The target is the DNA polymerase beta domain protein region from Roseiflexus.

Target sequence: MKWPDAQTVERALREWAQALAEQHSSVVRVGYIGSYARGDWGVGSDVDVVLIIAQSDLPFEQRAAAWDTTSLPVPVDLLVYTLDEWQNLPRDSRFAQVVEREARWVWER

Starting minibinder sequence: GLTEEEKKIEVEYALKSFAFYQEAMRKILAESKKGNYEAVRKIMKETKGLMEKIIKGIDDEESKRFLRNLIEKRDRKTLALLSQ

Predicted starting complex, target first:
Amino acid sequence: MKWPDAQTVERALREWAQALAEQHSSVVRVGYIGSYARGDWGVGSDVDVVLIIAQSDLPFEQRAAAWDTTSLPVPVDLLVYTLDEWQNLPRDSRFAQVVEREARWVWER
Amino acid sequence: GLTEEEKKIEVEYALKSFAFYQEAMRKILAESKKGNYEAVRKIMKETKGLMEKIIKGIDDEESKRFLRNLIEKRDRKTLALLSQ
């Protein structure tokens, strides 16, 4: 009985992202950051998922609830960006630096 | 550091709390799609109550603290997720 390792989580994310993109043409890119991406995850760790979609009418903080992550084997912290927001992300922002350093991309259109 | 027995206990609590919250979340999402927000609030209240009861039953203070921290983090994320 073990908390899921990085290989298990990444495999599940690839499957989840593939199914999601098949159901939603708006999905552009899926990746993850944080402790699972760095390899310093532990018992109870969530996975920090970055989902890039073509467009959204929802404010940023409301977007995550539109996407069902319950098939994933660990808790999920979902960040949903539009493609425009992603392309205009300030390169010197802390988030952009985290992505540059450690993001792992599992699905792209 | 934790002993091997303490690590095993923490893994068991993390896995049990995750499975418990995932099942509650699936029910919450199903009711939310129907617009049954009274049912959503009831499930959230019952889920929190059951976890608090389980925590109270734990004798080991380290295990109790570990599980409480996991649950508090989960509750914050669940509320944010359903607040639209």
């Amino acid at each position: 009985m073990k908390w899921p390792d990085a290989q298990t989580v990444e495999r599940a994310l690839r499957e989840w992202a593939q199914a999601l993109a098949e159901q939603h043409s708006s999905v552009v890119r899926v990746g993850y950051i944080g402790s699972y991406a760095r390899g310093d995850w532990g018992v109870g760790s969530d996975v920090d998922v970055v989902l890039i979609i073509a467009q959204s009418d929802l404010p940023f903080e409301q977007r995550a609830a539109a996407w069902d992550t319950t098939s994933l084997p660990v808790p999920v912290d979902l960040l949903v960006y539009t493609l425009d927001e992603w392309q205009n992300l300030p390169r010197d922002s802390r988030f952009a630096q985290v992505v540059e350093r450690e993001a792992r991309w599992v699905w792209e259109r | 550091g934790l002993t091997e027995e303490e690590k095993k206990i923490e893994v068991e609590y993390a896995l049990k709390s995750f499975a418990f919250y995932q099942e509650a979340m699936r029910k919450i999402l199903a009711e939310s799609k129907k617009g049954n927000y009274e049912a959503v609030r009831k499930i959230m209240k019952e889920t929190k109550g059951l976890m608090e009861k389980i925590i109270k039953g734990i004798d080991d203070e380290e295990s109790k603290r570990f599980l409480r921290n996991l649950i508090e983090k989960r509750d914050r994320k669940t509320l944010a997720l359903l607040s639209q």

Every structure here is a computed model of binder and target, and every outcome is a prediction drawn from such models rather than a measurement.

## Round 1: L15Y/L81V

Binder Leu15, in the first helix, rests against target Met1, Lys2 and Trp3, while Leu81, in the third helix, lies on target Ala64 and Ala65. Where does L15Y/L81V land relative to the parent, meaning the best design so far?

Result: Below it in predicted binding, so the starting design stays.

Tyr15 touches target Met1, Trp3 and Pro4 and hydrogen bonds to the Pro73 backbone, while Val81 reaches only Ala65. The binder shifts: its Phe66 meets target Trp3, Gly44 and Pro75, but its Ala14 and Phe18 leave Trp3, and its Val11 leaves Lys2. The new contacts apparently fail to repay those lost, though neither change can be blamed alone.

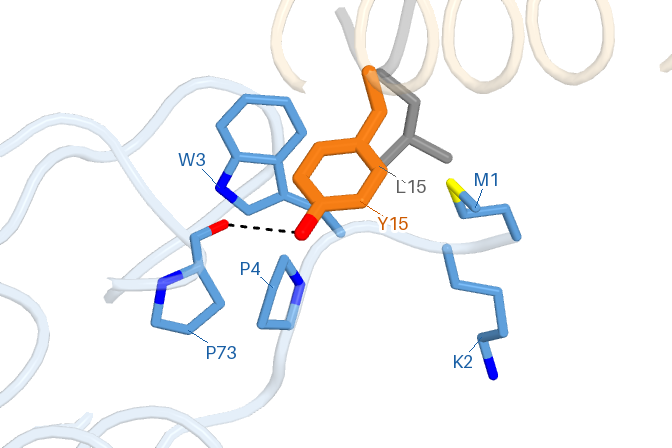
L15Y, with the old side chain in gray, the new one in orange, and target Met1, Lys2, Trp3, Pro4 and Pro73 in blue. Each close-up shows one of several predicted models, with close polar atoms joined by dashes; the text follows the consensus of the predictions, so the two can differ.

## Round 2: A14I/F18N

Binder Ala14 touches target Trp3, and the ring of binder Phe18 sits against Trp3, Pro73, Val74 and Pro75. Is binding to the target enhanced by A14I/F18N?

Result: No, it is predicted to be greatly diminished, and the pair is dropped.

The variant finds no reliable placement on the target. Small, polar asparagine is probably a poor cover for this nonpolar patch, and isoleucine may crowd Trp3, but the two effects cannot be separated.

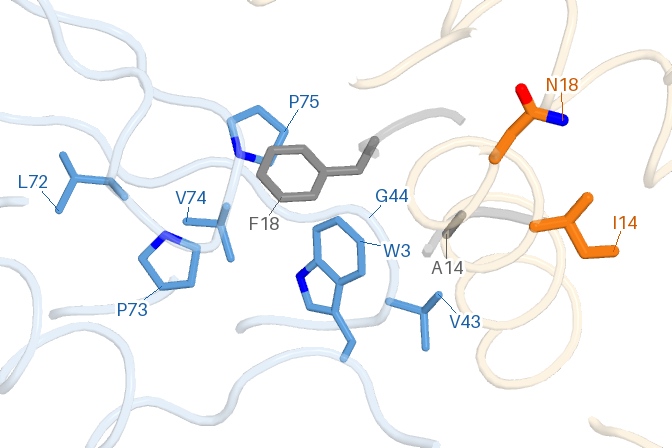
A14I/F18N laid onto the parent's pose, with target residues including Trp3, Pro73, Val74 and Pro75.

## Round 3: E10R

Binder Glu10 only grazes target Val43. How does reversing its charge with E10R affect the thermodynamic favorability of binding?

Result: It is essentially unaffected in the prediction, and the parent stays.

Arg10 is just as loosely involved with Val43. A side chain at the rim of the interface seems free to carry either charge.

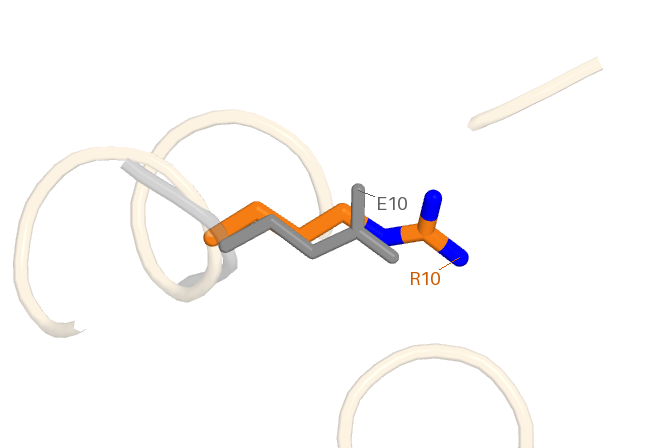
E10R, with no target residue near enough to be drawn.

## Round 4: Q22S

Binder Gln22 hydrogen bonds to the backbone of Thr70 and Leu72 in a target loop. Should you expect Q22S to leave binding intact, or change it?

Result: Expect it to change, much for the worse. The change is discarded.

No dependable binding arrangement emerges. Serine can also form hydrogen bonds, but it is probably too short to reach the loop from the binder's first helix.

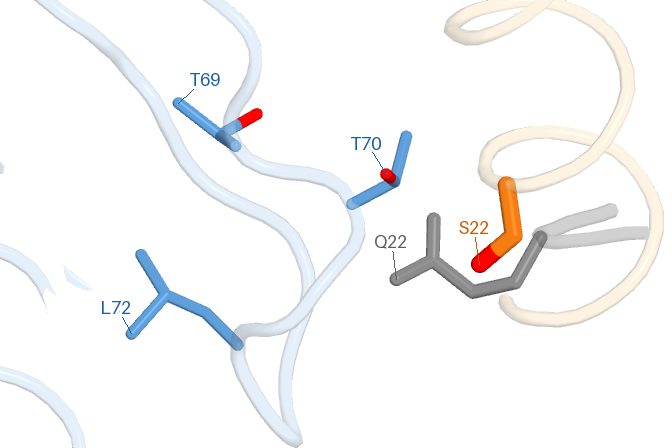
Q22S beside target Thr69, Thr70 and Leu72.

## Round 5: E12K

Binder Glu12, also in the first helix, has no lasting contact with the target. Does E12K push affinity up or down?

Result: Neither direction, by the prediction, so Glu12 remains.

Lys12 now leans on target Met1, as does binder Val11. These extra contacts with the very end of the target chain seem to be worth little.

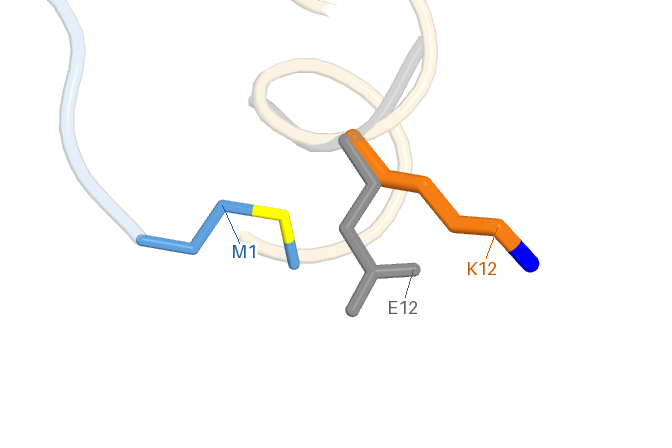
E12K beside target Met1.

## Round 6: L29K

Farther along the first helix, binder Leu29 lies against target Asp68. Where does L29K land relative to the parent?

Result: Far below it in predicted binding, and leucine is retained.

Lysine beside aspartate might suggest a salt bridge, yet the modelled binder no longer settles convincingly, leaving no contacts to explain why. Leucine's compact nonpolar shape may matter more than charge pairing, either at the interface or within the binder.

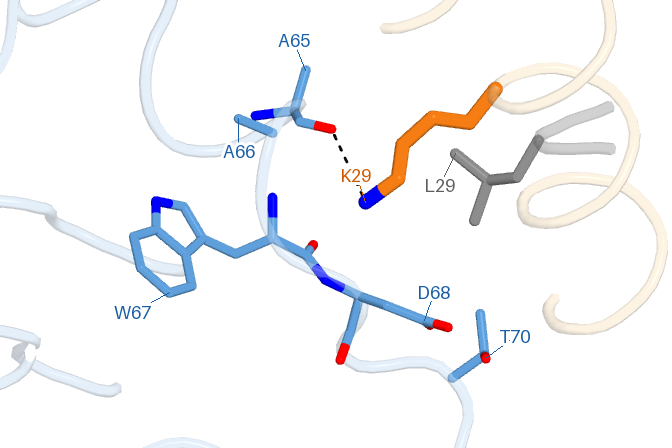
L29K with target Ala65, Ala66, Trp67, Asp68 and Thr70.

## Round 7: F18M

Binder Phe18 spans target Trp3 and the loop from Pro73 to Pro75. Is binding enhanced by F18M, which keeps the position nonpolar?

Result: No, predicted binding is sharply diminished, and Phe18 stays.

The binder's position becomes uncertain. Since this change comes alone, it suggests that nonpolar character is not enough, and that the patch needs something like phenylalanine's broad, rigid ring.

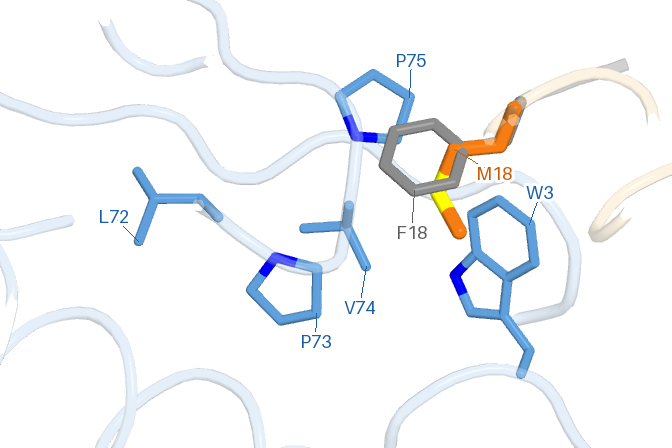
F18M with target Trp3, Leu72, Pro73, Val74 and Pro75.

## Round 8: Q84Y

Gln84, the binder's last residue, touches Gln62 in a target helix. How is the favorability of binding affected by Q84Y?

Result: It is computed to be about the same, so the parent stands.

Tyr84 touches the same Gln62. The larger ring finds no additional partner, which may be why it adds nothing evident.

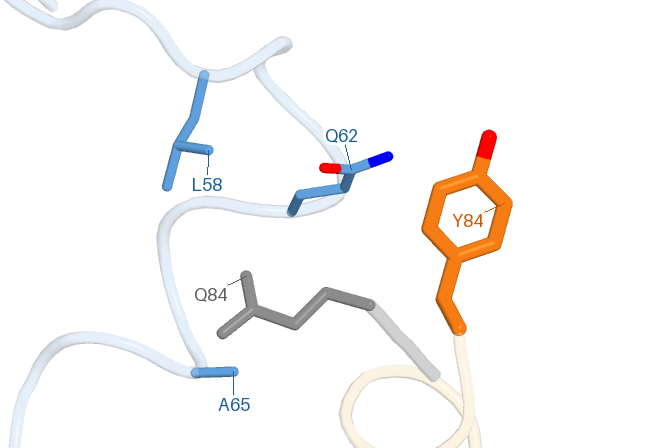
Q84Y with target Leu58, Gln62 and Ala65.

## Round 9: E12Y/Q22R

Binder Glu12 has no regular partner on the target, whereas binder Gln22 bonds to the backbone of target Thr70 and Leu72. Should you expect E12Y/Q22R to leave binding intact, or change it?

Result: Expect a large change for the worse. The pair is not carried forward.

There is no trustworthy pose to inspect. The cause could be the tyrosine, the arginine or their combination in this parent, so the round gives no verdict on either alone.

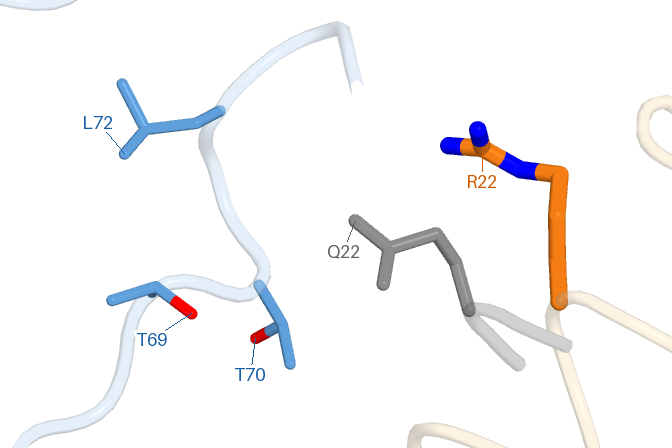
Q22R laid onto the parent's pose, with target Thr69, Thr70 and Leu72.

## Round 10: R26L

Binder Arg26 lies along target Thr70 and hydrogen bonds to its backbone. In your view, does R26L push affinity up or down?

Result: Down, and steeply, in the prediction. Arg26 is kept.

The variant lacks a well-defined placement. A leucine side chain cannot donate a hydrogen bond, so it plausibly removes an anchor to the target loop.

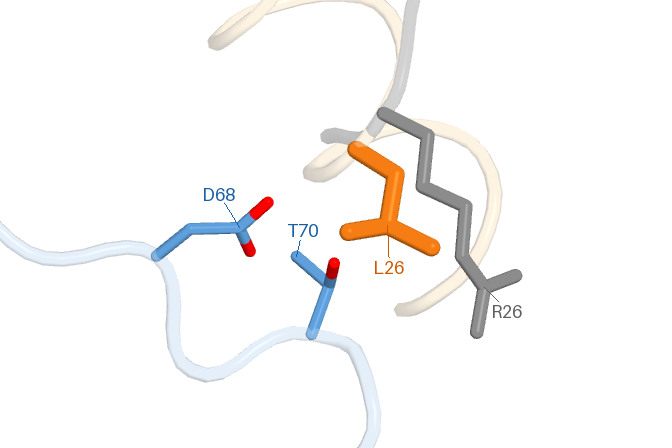
R26L laid onto the parent's pose, with target Asp68 and Thr70.

## Round 11: V11N

Binder Val11, early in the first helix, sits against target Lys2 and Val43. Where does V11N land relative to the parent?

Result: Above it in predicted binding, and this variant becomes the parent.

Asn11 keeps both contacts and adds hydrogen bonds to the backbone of target Met1 and Trp3. Its small amide probably helps by satisfying exposed backbone groups without giving up the packing that valine supplied.

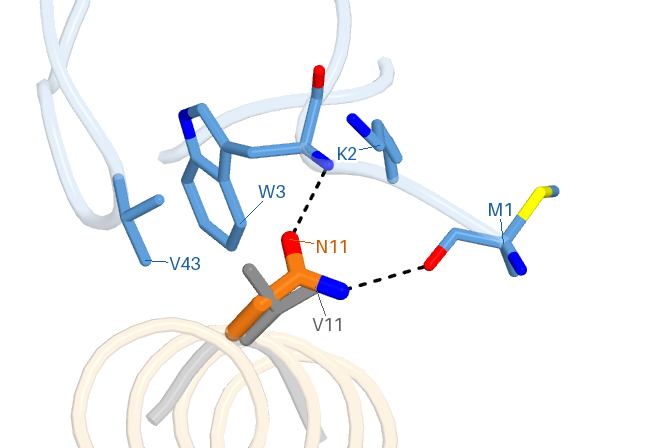
V11N with target Met1, Lys2, Trp3 and Val43.

## Round 12: Q22R

In the new parent, binder Gln22 rests on target Thr70 and bonds to the backbone of Thr70 and Leu72. Is binding enhanced by Q22R alone?

Result: Yes, it is predicted to be enhanced, and Q22R joins V11N in the parent.

Arg22 lies on Thr70 and bonds to the Leu72 backbone. Elsewhere, binder Leu29 gains contact with target Asp68, and binder Phe66 with target Trp3 and Gly44. Binder Met25 and Leu81 let go of target Thr70 and Ala64 respectively, and binder Lys77 loses its salt bridge to target Asp46.

Arginine, like glutamine, can reach the loop, and the gain may come from this rearranged packing. Round 9 had Tyr12 and lacked Asn11, and either difference could explain its opposite outcome.

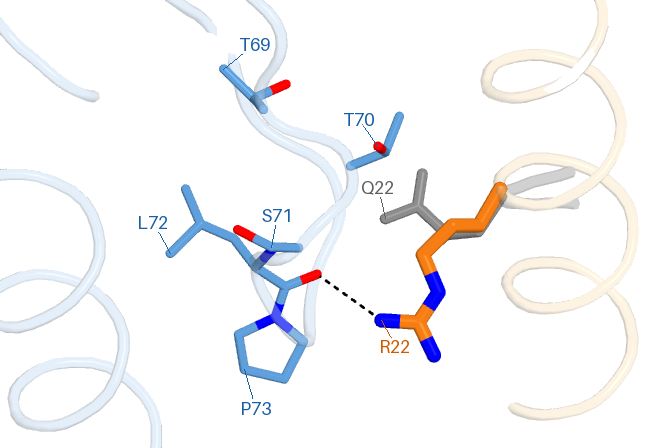
Q22R with the target stretch from Thr69 to Pro73.

## Round 13: E10R/R74M

Binder Glu10 still just brushes target Val43. Binder Arg74, in the third helix, touched target Pro75 at the start but has no stable contact in this parent. How is the favorability of binding affected by E10R/R74M?

Result: It is predicted to go up, and both changes enter the parent.

Arg10 remains marginal and Met74 has no consistent target partner, although binder Phe66 now also reaches target Pro75. Contacts at the changed positions do not explain the gain. E10R was neutral in an earlier parent, which hints at an indirect effect of Met74, but that change is not tested alone.

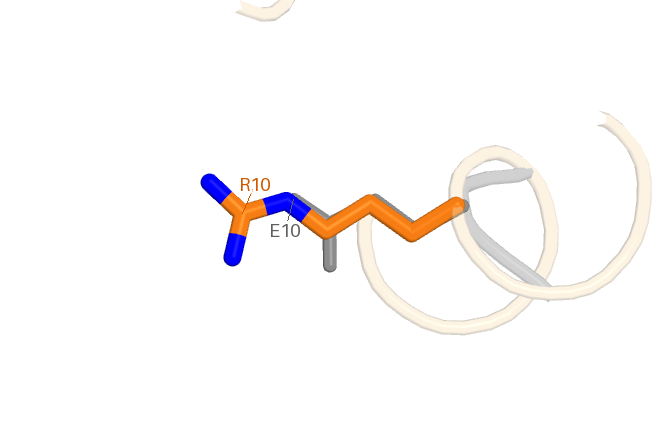
E10R, with no target residue within drawing range.

## Round 14: N11F/R26A

Binder Asn11 bonds to the backbone of target Met1 and Trp3 and touches Lys2 and Val43. Binder Arg26 holds target Thr70 through packing and a backbone hydrogen bond. Should you expect N11F/R26A to leave binding intact, or change it?

Result: Expect it to become far worse. The parent is unchanged.

Phe11 touches target Met1, Lys2, Trp3 and Val43 without hydrogen bonding, and Ala26 scarcely reaches Thr70. Binder Leu15 also loses target Lys2, and binder Phe18 loses Trp3. Removing backbone bonds at both sites is a likely cause, though the share of each is unknown.

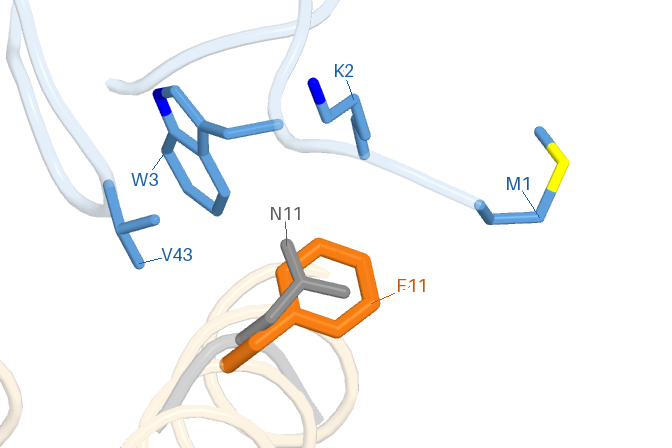
N11F with target Met1, Lys2, Trp3 and Val43.

## Round 15: A80S/L81W

Near the end of the third helix, binder Ala80 skims target Gln62 and Ala65, and binder Leu81 rests on Ala65. Does A80S/L81W push affinity up or down?

Result: Down, according to the prediction, so neither change is kept.

Ser80 is as peripheral as alanine was, and Trp81 hardly meets Ala65 despite its size. The bulky ring may fit this target helix less well than leucine, though serine could also contribute by weakening the binder's own helix.

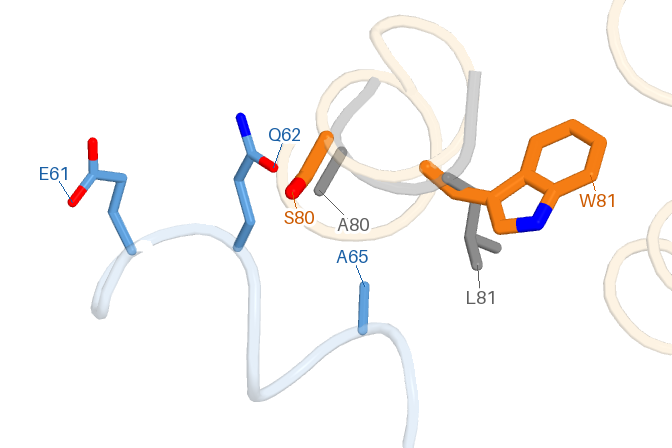
A80S/L81W with target Glu61, Gln62 and Ala65.

## Round 16: L15I

Binder Leu15 contacts target Met1, Lys2 and Trp3. Where does L15I land relative to the parent?

Result: On par in predicted binding, and Leu15 stays.

Ile15 keeps Met1 and Lys2 but loses Trp3. That contact seems dispensable, perhaps because other binder residues still cover the tryptophan.

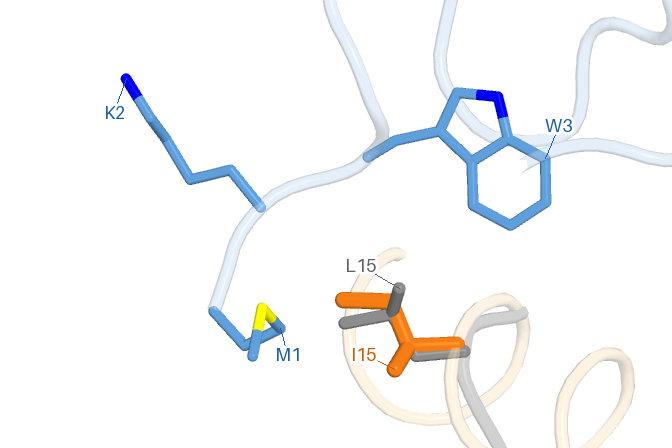
L15I with target Met1, Lys2 and Trp3.

## What this target wants

The best design is the parent from round 13, carrying E10R/V11N/Q22R/R74M. It is predicted to bind far better than the starting design, and its interface is modelled with confidence.

Final sequence: GLTEEEKKIRNEYALKSFAFYREAMRKILAESKKGNYEAVRKIMKETKGLMEKIIKGIDDEESKRFLRNLIEKMDRKTLALLSQ

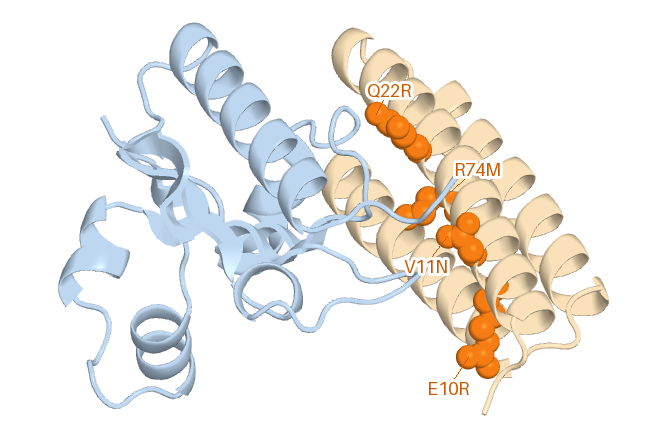
The whole final complex, with the target in pale blue, the binder in pale orange and side chains that differ from the start as orange spheres.

The predictions favor a nonpolar center flanked by hydrogen bonds to the target's backbone. At the center, binder Phe18 covers target Trp3 and Pro73 to Pro75 with an aromatic ring, supported by binder Ala14, Phe66, Leu70 and a medium aliphatic residue at position 15.

On one flank, they favor a small amide at binder position 11, bonding to target Met1 and Trp3. On the other, they favor long hydrogen bond donors: in the final model, binder Arg22 bonds to the backbone of target Thr70 and Ser71, and binder Arg26 to that of Thr70. Leucine is preferred among the residues tried at binder positions 29 and 81, against target Asp68 and Ala65. Binder Lys73 adds salt bridges to target Asp46 and Asp77, though no round tests their value.

The predictions argue against replacing the binder's ring at 18, shortening the donors at 22 or 26, or putting lysine at 29 merely because an acid is nearby. Aromatic residues at 11, 15 and 81 also call for caution, although each was tried only alongside another change. Binder positions 10, 12 and 84 tolerate the single changes tried, with no clear predicted gain from them.